# An antibody Fv against the molybdopterin synthase sulfur carrier subunit

The target, the molybdopterin synthase sulfur carrier subunit from the FCB group: MEKTITVTVRCFSLVSDALGKSAFELDLPHGATAKLVLEKVRERMPAELNALPIRIAVNQEYILGDAELQHQDEVALIPPVSGG

The starting Fv, its heavy chain (HC) and light chain (LC) each numbered sequentially: VH: EVQLVESGGGVVQPGRSLRLSCAASGFTFSSNAMHWVRQAPGRGLEWVAVIEQRGRSTHYVDSVKGRFTISRDNSKNTLYLQMNSLRAEDTAVYFCASEPSPTQWYLAYWGQGTLVTVSS VL: DIQMTQSPSSLSASVGDRVTITCRASQSIYNMLNWYQQKPGKAPNLLIFAASNLQSGVPSRFSGSGSGTEFTLTISSLQPEDFAAYYCLQAYDLPWTFGQGTRLEIK

Modelled complex:
């Protein structure tokens, strides 16, 4: 049983702008959840974006609560996109 | 033309069950998160439940948790609401509604509603 | 849960009037507020999403503004077909919650 997992975090729109990255890898303890990923990303974001709502997708499926992650999962952090 | 058509409403006694269906056409059903919203007679709108595009994740208003189950069958373009242990306060018109954009969070298309009456 | 307080609960107005309806959120919801119109016996119809974006096919006399906790829907010149119920909806966090509604009646 692995003691850590690695996931790919994909960032969009205001999240990618704030972090200066569209993607990065993140090492997590076994049993880590999608909410933990969001928590770690918010720690890197400016305080003025604390109220930004962000939806999480795991392997291109939205989650409406939380989900335990597996090694090599892709976690997308999707803020709302302003209308054109 | 986008259409959402609810069915399965009726008059039932408290403690009984009903299953509502919502038949969808005119859009890519599997690309939409789907919601149930209800409206008691003469009252305002109350959001009830959501199911994401593939049916793997759901969320409910507290008053129906443990009693209602939202589900979908993407091969039939149909949304369901299983309502168990019905109470008088569940009396309402039940609307299904679609959320078409993962990045613009609103209910764009609505059905006409189906009436559920829970009374002795 | 986020509470949405809508005011007024009802309003009488004449054709041609400017009408303003407000919603207040119990916490910041960013711009994640939508406005719906509902005519008697009908399903709600989307007017405004993300506080200020007019839905396709909605007349330009409708407009929305606000962010954070305070939002307004404005009808610049009321028409006979605008007499209806109006609801705000916060789409910031689950469960989504509606305001209690505003009934707009002919004076």
């Amino acid at each position: 049983m692995e003691k850590t997992i690695t996931v790919t975090v994909r960032c969009f729109s205001l999240v990618s702008d704030a972090l200066g990255k569209s993607a990065f890898e993140l090492d997590l303890p076994h049993g880590a959840t999608a909410k933990l990923v969001l928590e770690k990303v918010r720690e890197r974001m400016p305080a003025e974006l604390n109220a930004l709502p962000i939806r999480i997708a795991v392997n291109q499926e939205y989650i409406l609560g939380d989900a335990e992650l597996q090694h090599q999962d892709e976690v997308a952090l999707i803020p709302p996109v302003s209308g054109g | 033309e986008v259409q959402l058509v609810e069915s399965g409403g009726g008059v039932v006694q408290p403690g009984r069950s009903l299953r509502l269906s919502c038949a969808a056409s005119g859009f890519t059903f599997s690309s939409n998160a789907m919601h149930w919203v209800r409206q008691a007679p003469g009252r305002g709108l109350e959001w009830v439940a959501v199911i994401e595009q593939r049916g793997r994740s759901t969320h409910y208003v507290d008053s129906v948790k443990g009693r209602f189950t939202i589900s979908r069958d993407n091969s039939k373009n149909t949304l369901y609401l299983q309502m168990n242990s019905l109470r008088a306060e569940d009396t309402a018109v039940y609307f299904c509604a679609s959320e078409p954009s993962p990045t613009q969070w609103y209910l764009a298309y609505w059905g006409q509603g189906t009436l559920v009456t829970v009374s002795s | 849960d986020i509470q949405m307080t809508q005011s007024p609960s009802s309003l009488s107005a004449s054709v041609g009037d400017r009408v303003t309806i407000t919603c207040r959120a119990s916490q910041s919801i960013y711009n994640m507020l939508n406005w719906y119109q509902q005519k008697p016996g009908k399903a709600p119809n989307l007017l405004i999403f993300a506080a200020s974006n007019l839905q396709s096919g909605v007349p330009s006399r409708f407009s929305g503004s606000g962010s954070g906790t305070e939002f307004t829907l404005t009808i610049s010149s009321l028409q006979p077909e605008d007499f209806a119920a109006y609801y705000c909806l916060q789409a910031y966090d689950l469960p989504w919650t509606f305001g209690q509604g505003t009934r707009l009646e002919i004076k």

Binding was never measured, and all the structures and outcomes here are computed predictions.

## The heavy-chain loops at target R55 and E61 to L64

The first candidate was HC T58R/E99Q, and the prediction was that it weakened binding greatly. HC E99 had formed a salt bridge with target R55, while HC T58 only grazed target L64. The variant could not be placed reliably on the target. Losing the charge pair is a plausible cause, though the new arginine may have contributed.

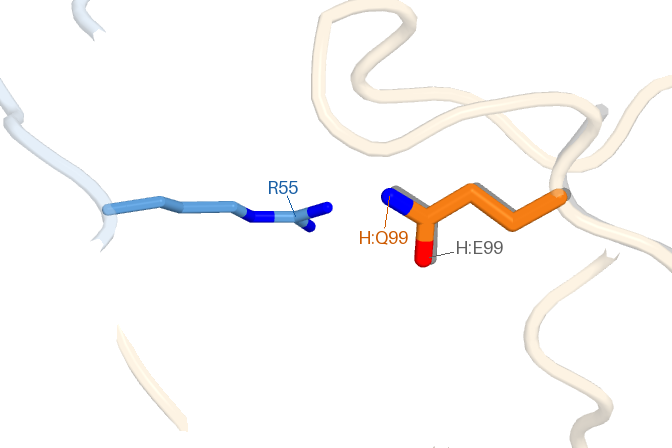
HC E99Q overlaid on the earlier pose beside target R55, with the old side chain gray, the new one orange and the target blue. These views use one predicted model apiece and draw its polar contacts as dashes; the description keeps to bonds found in a majority of the models.

Next came HC E52K/E99W, and predicted affinity fell sharply. HC E52 had rested against target L64, and the salt bridge from HC E99 to target R55 was again removed. No dependable binding pose emerged, so I cannot separate the charge reversal from the bulky tryptophan.

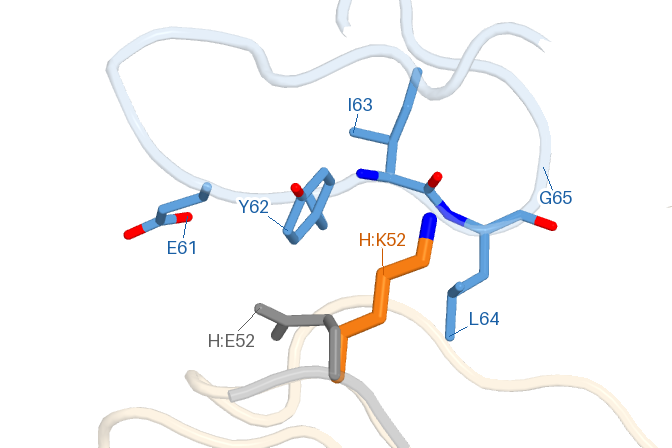
HC E52K overlaid on the earlier pose, with target E61 to G65.

HC S57I/P102I was flagged for a large drop in computed affinity. HC S57 had lain against target L64 and hydrogen-bonded to its backbone, and HC P102 had sat against target Y62. Isoleucine has neither the serine's hydroxyl nor the proline's restraint on a loop, and either loss might explain why the complex became uncertain. The starting design remained the best so far.

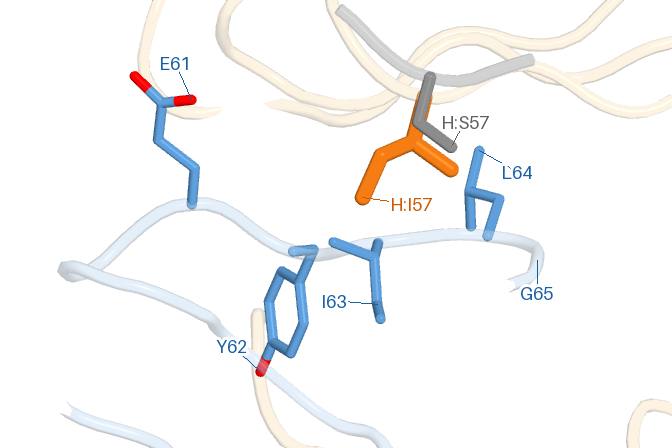
HC S57I overlaid on the earlier pose, with target E61 to G65.

HC E52T/Q104R was likely an improvement. In CDR-H2, HC E52 had contacted only target L64, whereas threonine touched target E61, Y62 and L64 and hydrogen-bonded to E61. In CDR-H3, HC Q104 had skimmed target V81 to G83, and arginine settled against V81. HC A33 and Q53 also gained contact with target Y62, while HC R54 exchanged its salt bridge to target E61 for a hydrogen bond from its own backbone. Removing a carboxylate near target E61 makes chemical sense, but neither substitution was tested alone. Both were carried forward.

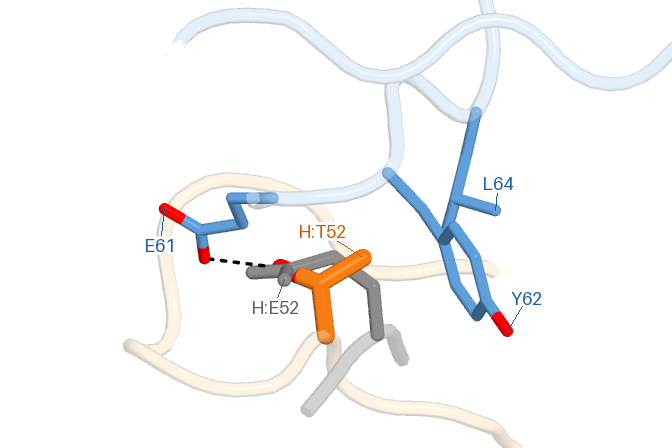
HC E52T with target E61, Y62 and L64.

## CDR-L1 and CDR-H2

Under LC Y30Q/S52E, predicted binding was impaired relative to the new best design. LC Y30 had covered target A51, L52 and P53. Glutamine added a hydrogen bond to the backbone of target A51 but let go of L52, perhaps a poor trade on such a nonpolar loop. LC S52 had brushed target G83 and G84, where glutamate found no lasting contact. The salt bridge from HC R54 to target E61 returned without rescuing the candidate.

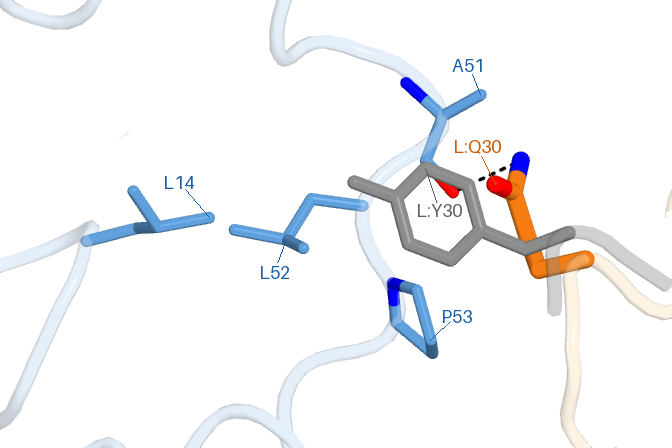
LC Y30Q with target L14, A51, L52 and P53.

Set against the best design so far, HC Q53N was predicted to bind more weakly. The glutamine had leaned on target Y62 and hydrogen-bonded to its backbone. Asparagine, one methylene shorter, only just reached target Q60, E61 and Y62, and HC A33 lost its contact with Y62 too. In this setting the amide apparently needed the longer reach.

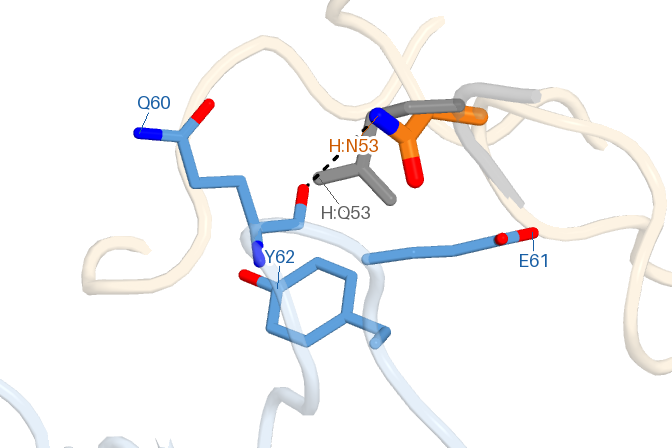
HC Q53N with target Q60, E61 and Y62.

For HC R56I/LC Y30P, the expectation was much weaker binding. HC R56 had lain along target E61 and I63, its backbone hydrogen-bonded to E61, and LC Y30 had covered target A51 to P53. Two separate patches were disturbed at once, and the variant had no trustworthy pose from which to apportion blame.

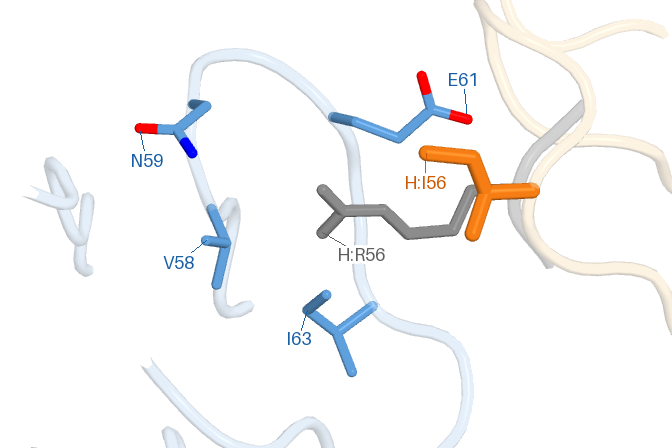
HC R56I with target V58, N59, E61 and I63.

## CDR-L3 and CDR-H3

LC L94I was likely a wash, and it was not kept. Leucine and isoleucine both sat against target L64, suggesting that this hydrophobic contact tolerated either shape. HC R54 regained its salt bridge with target E61, to no evident benefit.

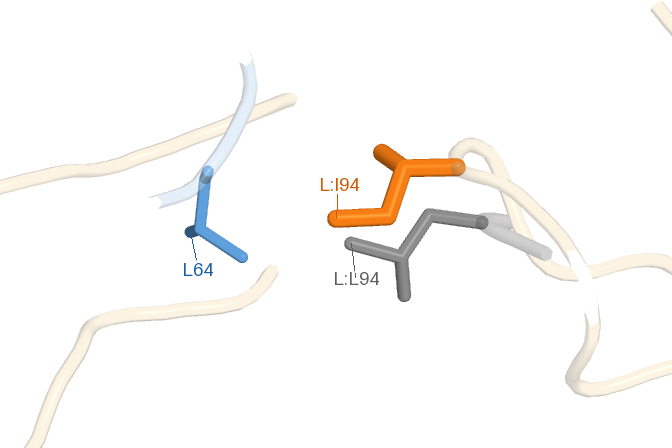
LC L94I with target L64.

With HC Y106A, modelled binding improved, and the substitution was carried forward. Neither tyrosine nor alanine held a persistent target contact. Elsewhere, HC P102 reached target I78, HC Q53 met target E61, and HC R54 formed its salt bridge with E61. Removing the ring may have let CDR-H3 seat differently, an indirect effect that I can only infer.

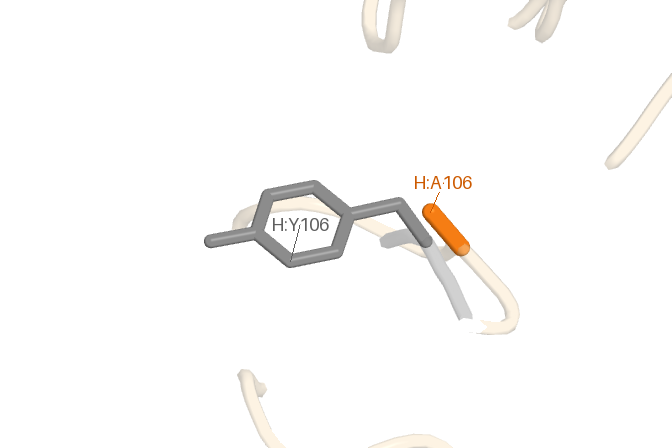
HC Y106A, with no target residue near enough to be drawn.

## Around target R55, Y62 and L64

Compared with the best design so far, HC A33F/Q53N was predicted to bind more tightly. HC A33 had touched only target Y62, while phenylalanine spanned target R55 and Y62, both good partners for an aromatic face. At HC 53, asparagine gave up the contact with target E61 and the hydrogen bond to the Y62 backbone, keeping only a glancing touch on Y62.

Around them, HC S57 gained contact with target I63 and a hydrogen bond to the L64 backbone, and the backbone of HC P102 bonded to target R55. HC T52 lost its hold on target E61, and HC R54 lost a hydrogen bond to the backbone of target N59. Since HC Q53N alone had been unfavorable in an earlier background, I suspect the ring helped, though it was never tested separately. Both substitutions were kept.

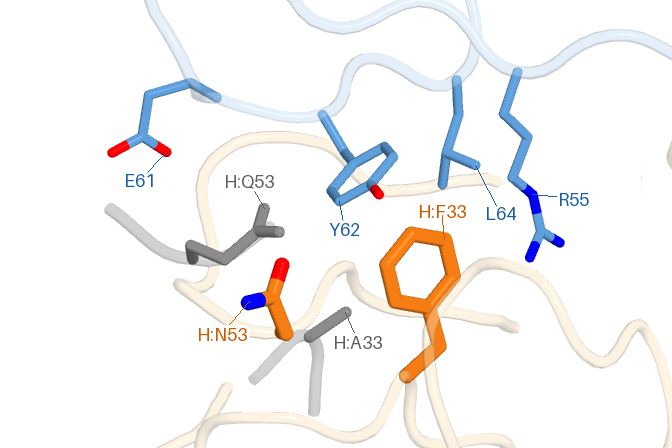
HC A33F/Q53N with target R55, E61, Y62 and L64.

HC F33Y/S57I was expected to weaken binding severely. It added a hydroxyl to the ring lying against target R55 and Y62, and removed the one bonded to the backbone of target L64. No reliable complex resulted. HC S57I had appeared in a similar failure before, so this said little about the tyrosine itself.

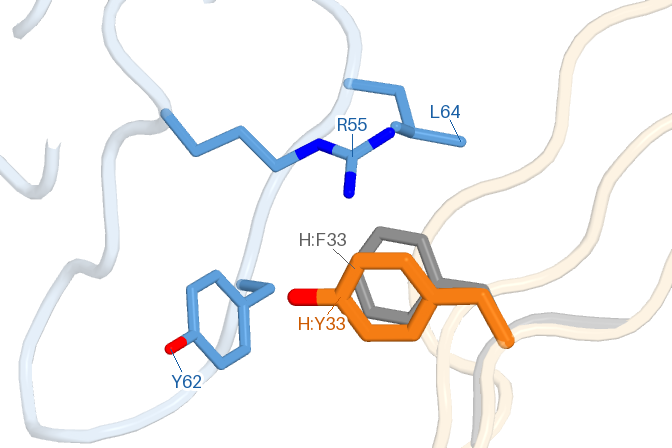
HC F33Y overlaid on the earlier pose, with target R55, Y62 and L64.

Then came HC S57L/E99D, and computed affinity worsened greatly. Leucine could not reproduce the serine's hydrogen bond to target L64. Aspartate kept the charge that had paired with target R55, but on a shorter arm. Either could have mattered, and the pose was too uncertain to tell.

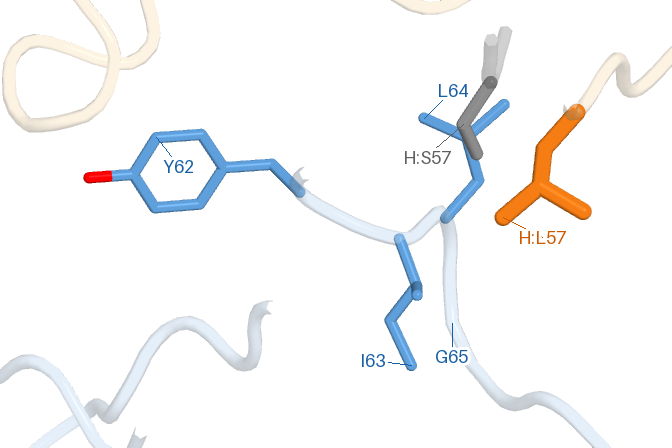
HC S57L with target Y62, I63, L64 and G65.

## The light-chain loops

LC Y30E registered a steep fall in predicted affinity. Of target A51, L52 and P53, which the tyrosine had covered, glutamate retained only A51. The effects spread: HC T103 lost its backbone pairing with target V81, HC W105 left target P80, and HC T52 exchanged target Y62 for I63. A new salt bridge from LC D93 to target K35 did not compensate. This single substitution suggests that the ring on that nonpolar loop helped orient the whole Fv in a way a carboxylate could not.

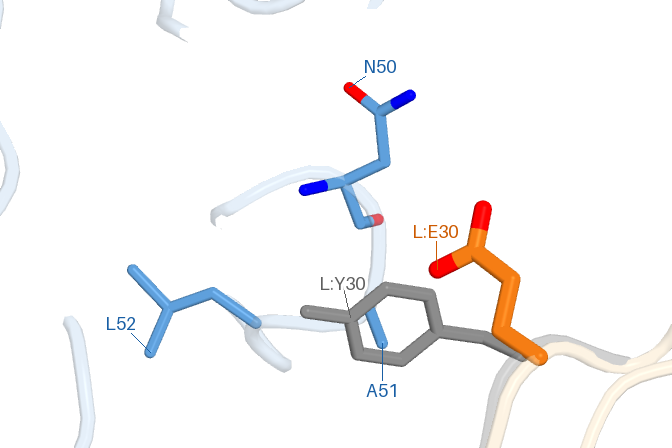
LC Y30E with target N50, A51 and L52, the old binder overlaid on the new pose.

LC A91S likely made no real difference and was left behind. Neither residue engaged the target consistently, so the added hydroxyl seemed to offer the interface nothing.

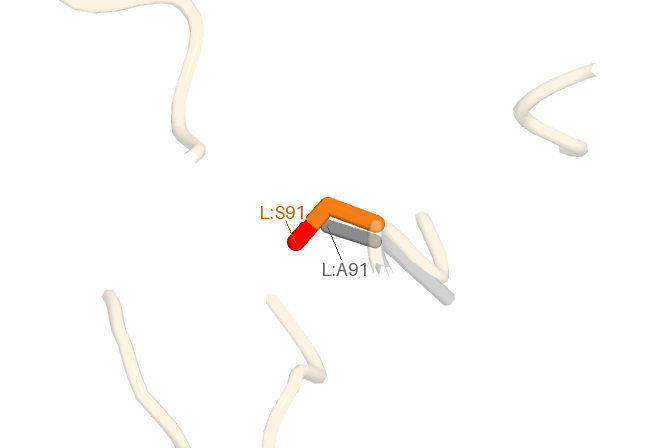
LC A91S, with no target residue near enough to be drawn.

## CDR-H2 and the CDR1 loops

Under HC S57M, predicted binding was badly impaired. Methionine still lay against target I63 and L64, but the hydrogen bond to the L64 backbone was gone, and HC T52 lost target Y62. Here the position was tested alone, and the result agreed with the paired isoleucine and leucine candidates. The site probably needed serine's small size, its hydroxyl, or both.

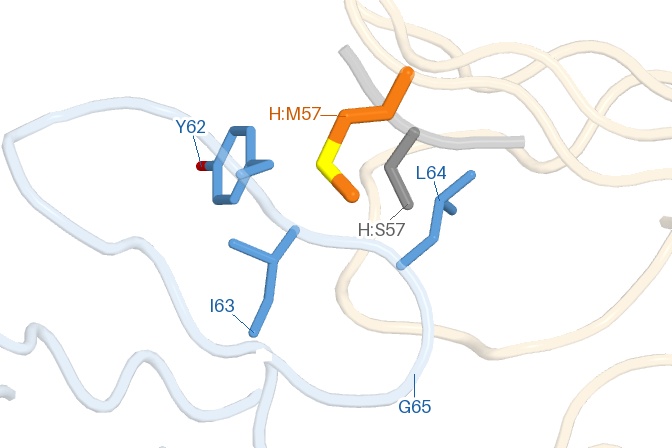
HC S57M with target Y62, I63, L64 and G65.

Against the best design so far, HC N32K/LC N31K came out as the tighter predicted binder, and both lysines were kept. Neither CDR1 position had a stable target contact before or after, so the contacts do not explain the gain. Longer-range electrostatics or a change in loop conformation are possibilities.

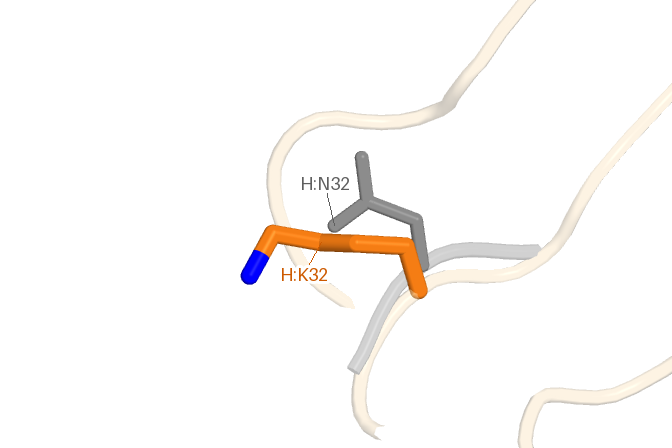
HC N32K, with no target residue near enough to be drawn.

HC V50I/T58L was expected to leave binding about unchanged, and it was not adopted. Isoleucine at HC 50 turned a marginal contact with target L64 into proper packing, while leucine at HC 58 grazed L64 much as threonine had. More hydrophobic bulk around this residue apparently brought no net benefit.

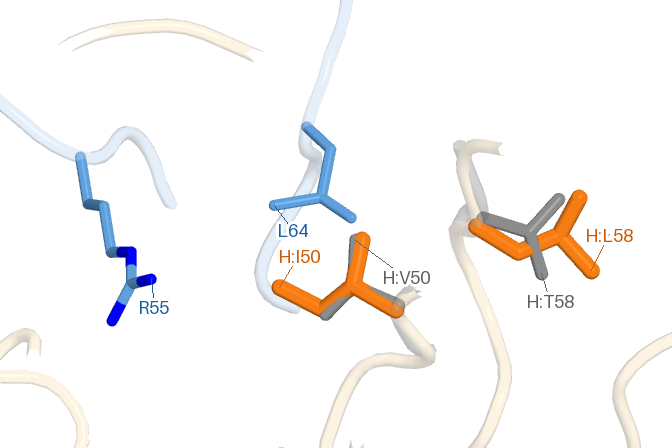
HC V50I/T58L with target R55 and L64.

## The whole interface

The best design overall carried HC N32K/A33F/E52T/Q53N/Q104R/Y106A and LC N31K. It was predicted to be far better than the start, with a confidently modelled interface.

Its sequence: VH: EVQLVESGGGVVQPGRSLRLSCAASGFTFSSKFMHWVRQAPGRGLEWVAVITNRGRSTHYVDSVKGRFTISRDNSKNTLYLQMNSLRAEDTAVYFCASEPSPTRWALAYWGQGTLVTVSS VL: DIQMTQSPSSLSASVGDRVTITCRASQSIYKMLNWYQQKPGKAPNLLIFAASNLQSGVPSRFSGSGSGTEFTLTISSLQPEDFAAYYCLQAYDLPWTFGQGTRLEIK

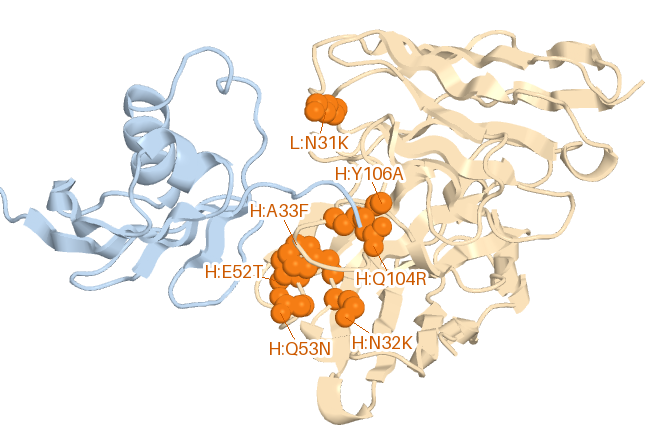
The final complex, with the target pale blue, the binder pale orange and the side chains that differ from the start as orange spheres.

Along target E61 to L64, the predictions favor small hydroxyl residues in CDR-H2: HC S57 to bond to the backbone of target L64, and HC T52 to fit against target Y62 and L64. The favored design also sets HC R54 and R56 beside target E61, while either leucine or isoleucine serves at LC 94. At target R55, it places glutamate at HC 99 for the salt bridge, with HC F33 and P102 each engaging both R55 and Y62.

Over target A51 to P53 and P80, the predictions favor aromatic and nonpolar side chains. The evidence is most direct for LC Y30. LC M32, LC Y92 and HC W105 share that surface but were never varied, nor were HC T103 at target V81 and LC F49 at target G83. Away from direct contact, the predictions favor alanine over tyrosine at HC 106, and the lysines at HC 32 and LC 31 as a pair.

They argue against larger hydrophobic residues at HC 57 and against giving up the ring at LC 30, especially for an acid. Replacing HC E99 also looks risky, although every such substitution came with a second change.